Side-chain changes in a nanobody modelled against ribosomal protein L7ae

The nanobody covered a mostly helical surface of the 50S ribosomal protein L7ae from Eubacteriales. Helices from near the two ends of the target chain formed a small hydrophobic patch of leucine and alanine, bordered by lysines, an arginine and several other polar residues. All structures and binding outcomes described here came from a structure prediction model, and none was measured.

Target sequence: MLNKEKAASLLGLAMKAGQVVSGEFSAEKTIRSGKAHLVILSEDASENTRKKFTNMAVWYKVPVTEFLPKADLGRRIGKGERSVAAVTDKNLAEAIKKQLGIQTEA

Starting nanobody: QWQLVESGGGLVQAGGSLRLSCTASGFTISTYLMGWYRQTAGNEREWVAFIDKWGDALYADSVKGRFTISRDNAKNTVYLQMNSLKPEDTAVYYCAALNDDDYDMSWGQGTPVTVSS

Residues were numbered sequentially along each chain, without an antibody numbering scheme. In the starting design, binder L33, W47 and F50 covered the patch formed by target L13, A17 and L92. The binder's CDR3 loop gathered around target K16, while D52 and D56 in CDR2 formed salt bridges with target K6. Each mutant was made from and compared with the template, meaning the best design up to that point.

The first mutant, D100->Y in CDR3, was predicted to bind more weakly than the starting design. The aspartate had rested against target S9 and hydrogen-bonded to it, and its backbone had bonded to target R76. The mutant could not be placed reliably on the target, so its contacts were unknown. A bulky ring may have fitted poorly where a short carboxylate had met the serine.

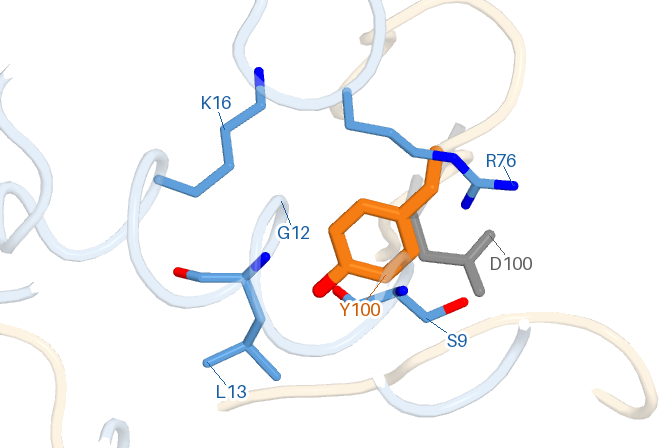
D100->Y with target S9, G12, L13, K16 and R76, showing the old side chain in gray, the new one in orange and the target residues in blue. In every panel, a dashed line is a polar contact in that particular model; some don't hold up in repeat predictions, and the text doesn't count them.

With Y59->R in CDR2, predicted affinity fell. Binder Y59 had hydrogen-bonded to target N91 through its backbone, which arginine could in principle also do. That contact therefore did not explain the loss, and the mutant gave no dependable model of the complex.

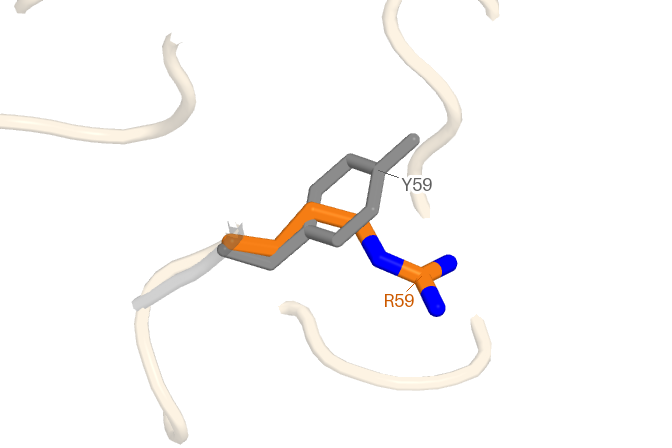
Y59->R overlaid on the template's pose, with no target residue near enough to be drawn.

Y59->Q, a neutral replacement at the same position, was also predicted to bind worse. Its placement was uncertain, leaving the fate of the backbone bond to target N91 unknown. Since both a charged and a neutral flexible side chain fared poorly, the tyrosine ring may have helped to support this part of the nanobody itself.

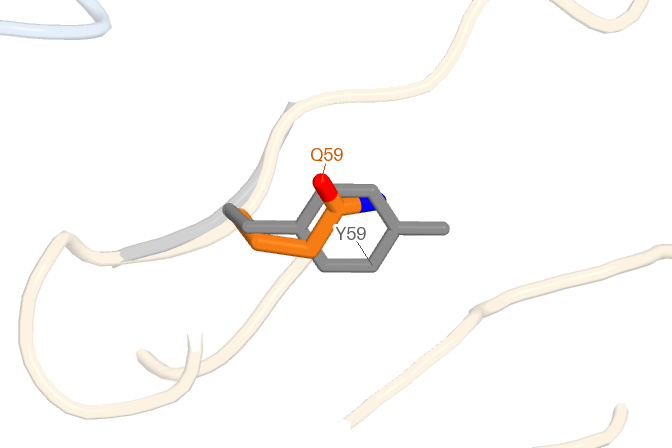
Y59->Q overlaid on the template's pose, with no target residue within drawing range.

The CDR2 change D56->Y was predicted to be harmful. It removed one of the carboxylates paired with target K6, and no well-defined binding arrangement emerged. Either the lost charge attraction or the added bulk could have been responsible.

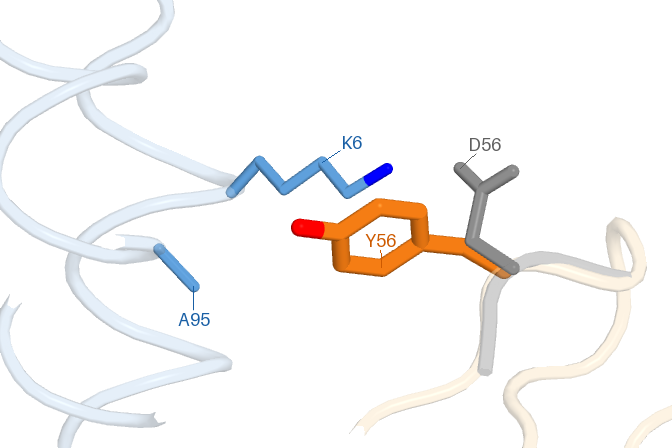
D56->Y overlaid on the template's pose, beside target K6 and A95.

The mutant carrying D102->Q in CDR3 was inferior by the score. Binder D102 had reached target K16 through a backbone hydrogen bond, and the glutamine version was modelled with too little confidence to assign contacts. Because the old bond did not involve the aspartate side chain, it offered no direct explanation.

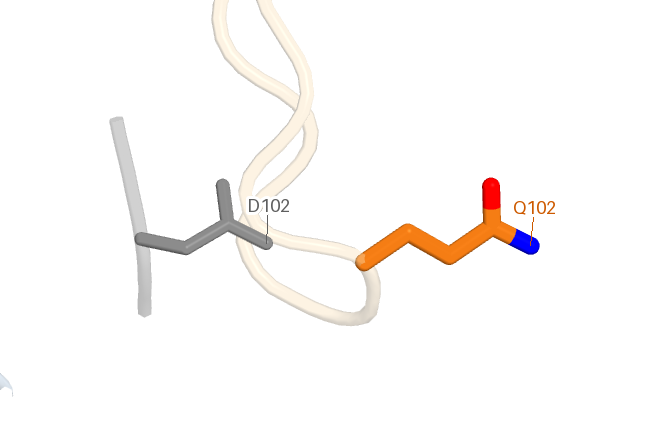
D102->Q overlaid on the template's pose, with no target residue close enough to appear.

The L98->T mutant, altered near the start of CDR3, was predicted to bind more tightly and became the template. Leucine had lain against target L13 and K16, whereas threonine kept the contact with K16 and added a hydrogen bond to it. Elsewhere, the salt bridge between binder D101 and target R76 was lost. The net gain suggested that a polar partner for the lysine was worth more at this position than hydrophobic bulk.

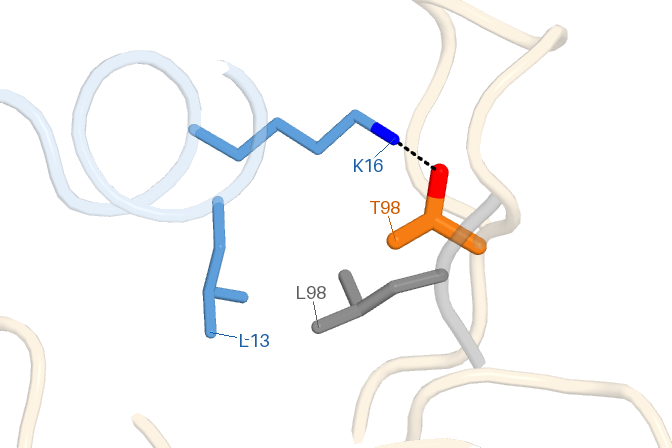
L98->T with target L13 and K16.

On the T98 template, D56->E in CDR2 was combined with D100->Y in CDR3, and predicted affinity fell. In the template, binder D56 had paired with target K6, and binder D100 had hydrogen-bonded to target S9 while lying near the like charge of target E5. The new contacts could not be established. D100->Y had already been unfavorable alone and may have accounted for the loss, so the effect of the longer acid at position 56 remained open.

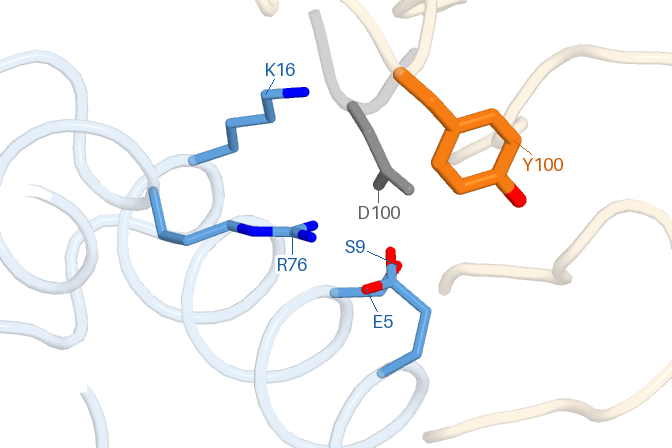
D100->Y from the double mutant, overlaid on the template's pose with target E5, S9, K16 and R76.

A mutant pairing Y59->R in CDR2 with D102->R in CDR3 was predicted to bind worse. The original residues had made backbone hydrogen bonds to target N91 and K16, respectively, and the mutant had no trustworthy pose. Extra positive charge may have suited this lysine-bearing surface poorly, but Y59->R had been unfavorable by itself, and the share of D102->R could not be separated.

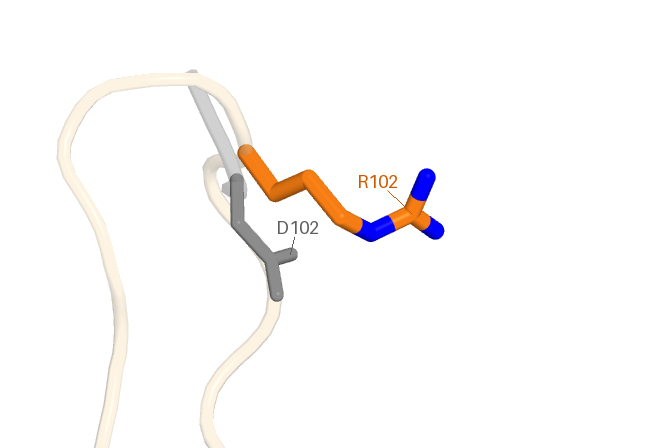
D102->R from the double mutant, with no target residue near enough to be shown.

With D100->Q in CDR3, predicted affinity fell sharply. Glutamine removed the negative charge near target E5 and could in principle still have hydrogen-bonded to target S9, yet the complex was no longer modelled with confidence. Taken with the tyrosine result, this suggested that the position needed the short reach or the charge of aspartate, perhaps because target K16 and R76 were also nearby. One apparent repulsion was thus a poor guide to the residue's overall value.

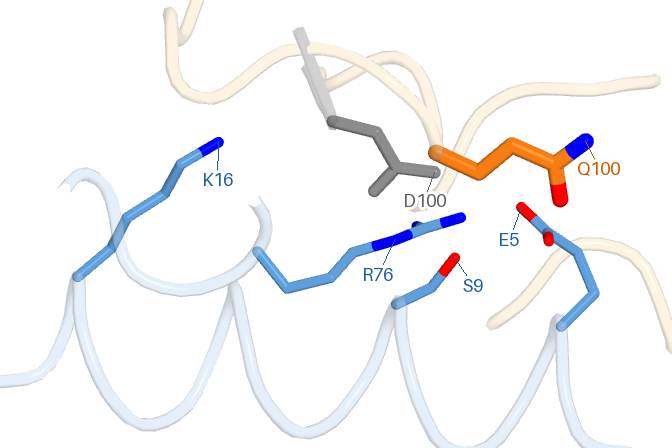
D100->Q with target E5, S9, K16 and R76.

The M105->Y mutant, changed toward the end of CDR3, was predicted to bind far more weakly. Methionine had packed against target K16, and no reliable placement was found for the tyrosine version. A flexible, unbranched side chain can follow the aliphatic stem of a lysine, and a rigid ring may have crowded the binder residues around it.

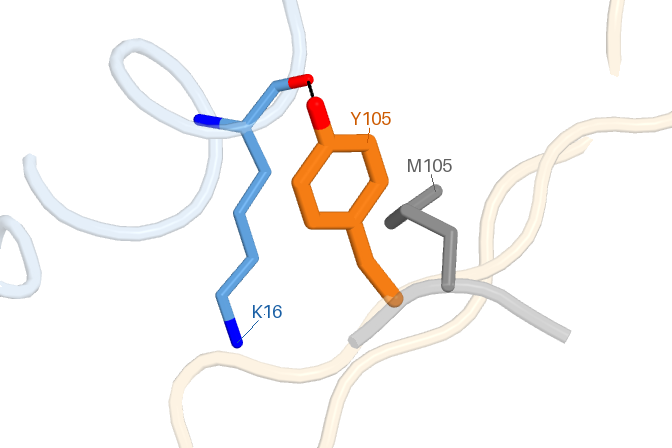
M105->Y with target K16.

In CDR1, L33->Q was predicted to be helpful, and it joined T98 in the template. Leucine had touched target L13. Glutamine preserved that packing and also hydrogen-bonded to target S9, one helical turn away. The position lay at the edge of the hydrophobic patch, where a side chain with a nonpolar stem and a polar tip could plausibly serve both neighbors.

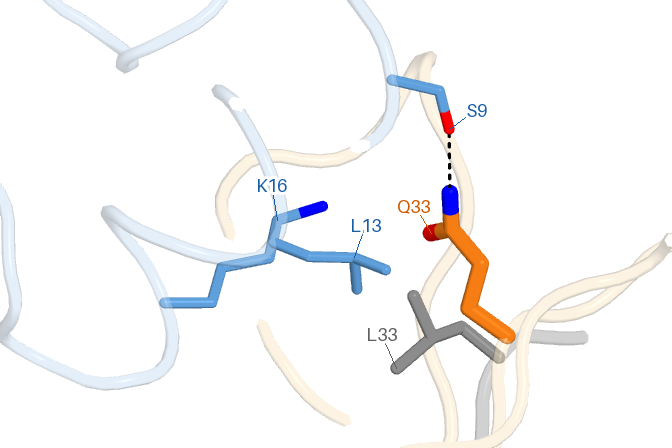
L33->Q with target S9, L13 and K16.

With T98->D in CDR3, predicted affinity rose, and the template now carried Q33 and D98. Aspartate stayed against target K16 and replaced the threonine's hydrogen bond with a salt bridge. Binder N99 lost its backbone bond to that lysine, binder D56 stopped packing against target K6, and binder D100 was no longer close to target E5. Although these shifts may have contributed, the order of leucine, threonine and aspartate was consistent with an increasingly good match to the lysine's positive charge.

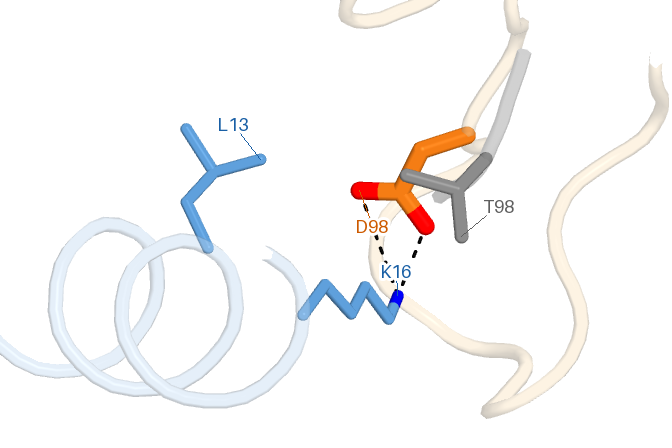
T98->D with target L13 and K16.

The F50->W mutant in CDR2 was predicted to bind much worse. Phenylalanine had covered target L13 and A17, whereas tryptophan retained only L13. In addition, binder D61 in the framework came close to target D89, bringing two negative charges together. The larger ring may have shifted the way the nanobody sat on the patch in this template.

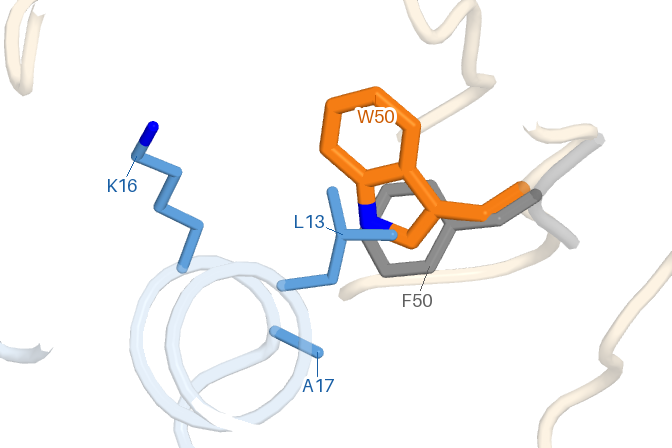
F50->W with target L13, K16 and A17.

D102->S in CDR3 was predicted to be harmless but brought no clear gain, and it was not carried forward. Serine made the same backbone hydrogen bond to target K16 as aspartate had. A negative charge therefore seemed dispensable here. The earlier loss with glutamine might have reflected its greater length, although that change was made on a different template.

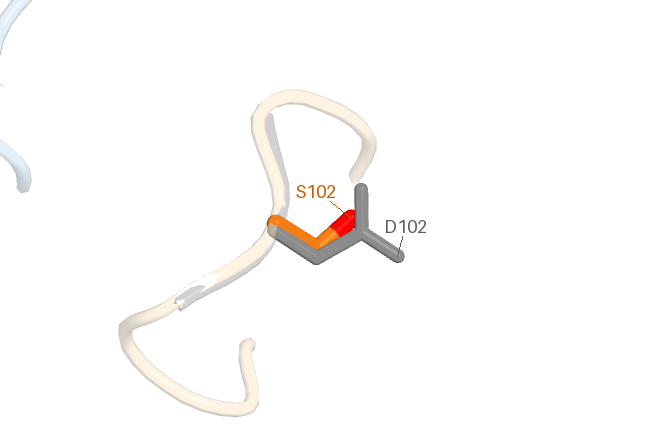
D102->S, with no target residue lying close enough to be drawn.

Combining Q33->Y in CDR1 with F50->I in CDR2 gave a mutant that was far inferior by the score. Tyrosine lay against target S9 and L13 but lacked the glutamine's hydrogen bond to S9, and isoleucine reached target L13 but not A17. Binder D100 also lost its packing against S9, while binder L58 gained contact with target A95. A poorer fit at the serine and thinner coverage of the patch were both plausible causes, and neither change was tested alone.

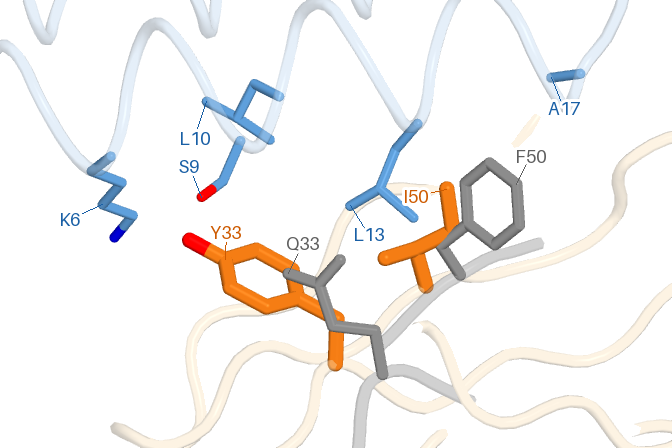
Q33->Y and F50->I with target K6, S9, L10, L13 and A17.

The mutant with both F50->W and D52->A in CDR2 was predicted to bind better, and both changes were kept. Tryptophan again touched target L13 without the phenylalanine's contact to A17, but this time it also hydrogen-bonded to the L13 backbone. Alanine made no lasting contact with the target, and the salt bridges from binder D52 and D56 to target K6 both disappeared. Instead, binder K53 and W54 settled against target M1, and W54 also reached target L10.

Because F50->W alone had been strongly unfavorable on the same template, D52->A made the difference in the presence of tryptophan. The smaller side chain may have left room for the indole and let the loop lie closer to the target. Whether D52->A would have helped alongside phenylalanine was not tested.

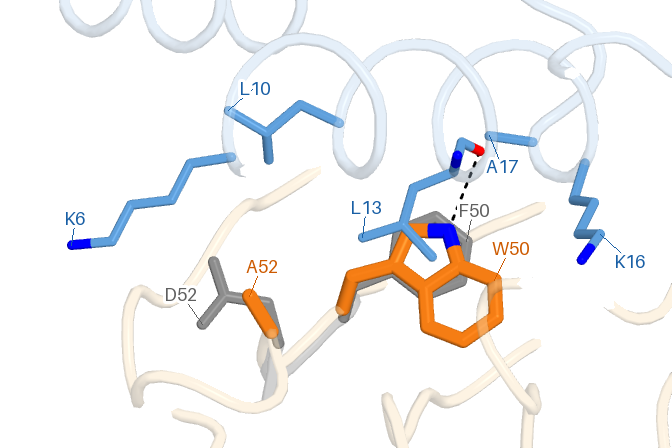
F50->W and D52->A with target K6, L10, L13, K16 and A17.

This mutant was the best design overall. It differed from the start by L33->Q, F50->W, D52->A and L98->D, had a confidently modelled interface, and was predicted to bind far more tightly than the starting nanobody.

Final nanobody: QWQLVESGGGLVQAGGSLRLSCTASGFTISTYQMGWYRQTAGNEREWVAWIAKWGDALYADSVKGRFTISRDNAKNTVYLQMNSLKPEDTAVYYCAADNDDDYDMSWGQGTPVTVSS

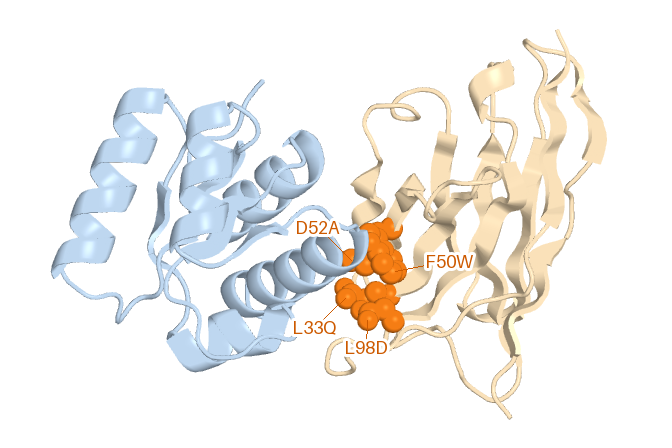
The whole final complex, with the target in pale blue, the binder in pale orange and the side chains that differ from the start as orange spheres.

Overall, the predictions favored a binder that covered the hydrophobic patch and surrounded target K16. That lysine was best served by a short acid at binder position 98, supported by flexible M105, a backbone bond from a small residue at 102, and a bond from binder Y37 to the lysine's backbone. On the patch, binder W47 and L58 covered target L92, W47 also covered A17, and an aromatic residue at binder position 50 met target L13. Tryptophan was favored there only with alanine at 52, an arrangement in which binder W54 spread across target M1, K6, S9 and L10.

At the rim, the predictions favored glutamine at binder position 33, although it retained only its packing against target L13 in the final model. They also favored aspartate at 100, which ended up engaging target S9 and R76, and tyrosine at 59, whose backbone joined binder D61 and K64 in bonding to target N91. They argued against tyrosine at binder positions 56, 100 and 105, glutamine at 59, 100 and 102, arginine at 59, the pairing of Y33 with I50, and a larger ring at 50 while D52 remained in place.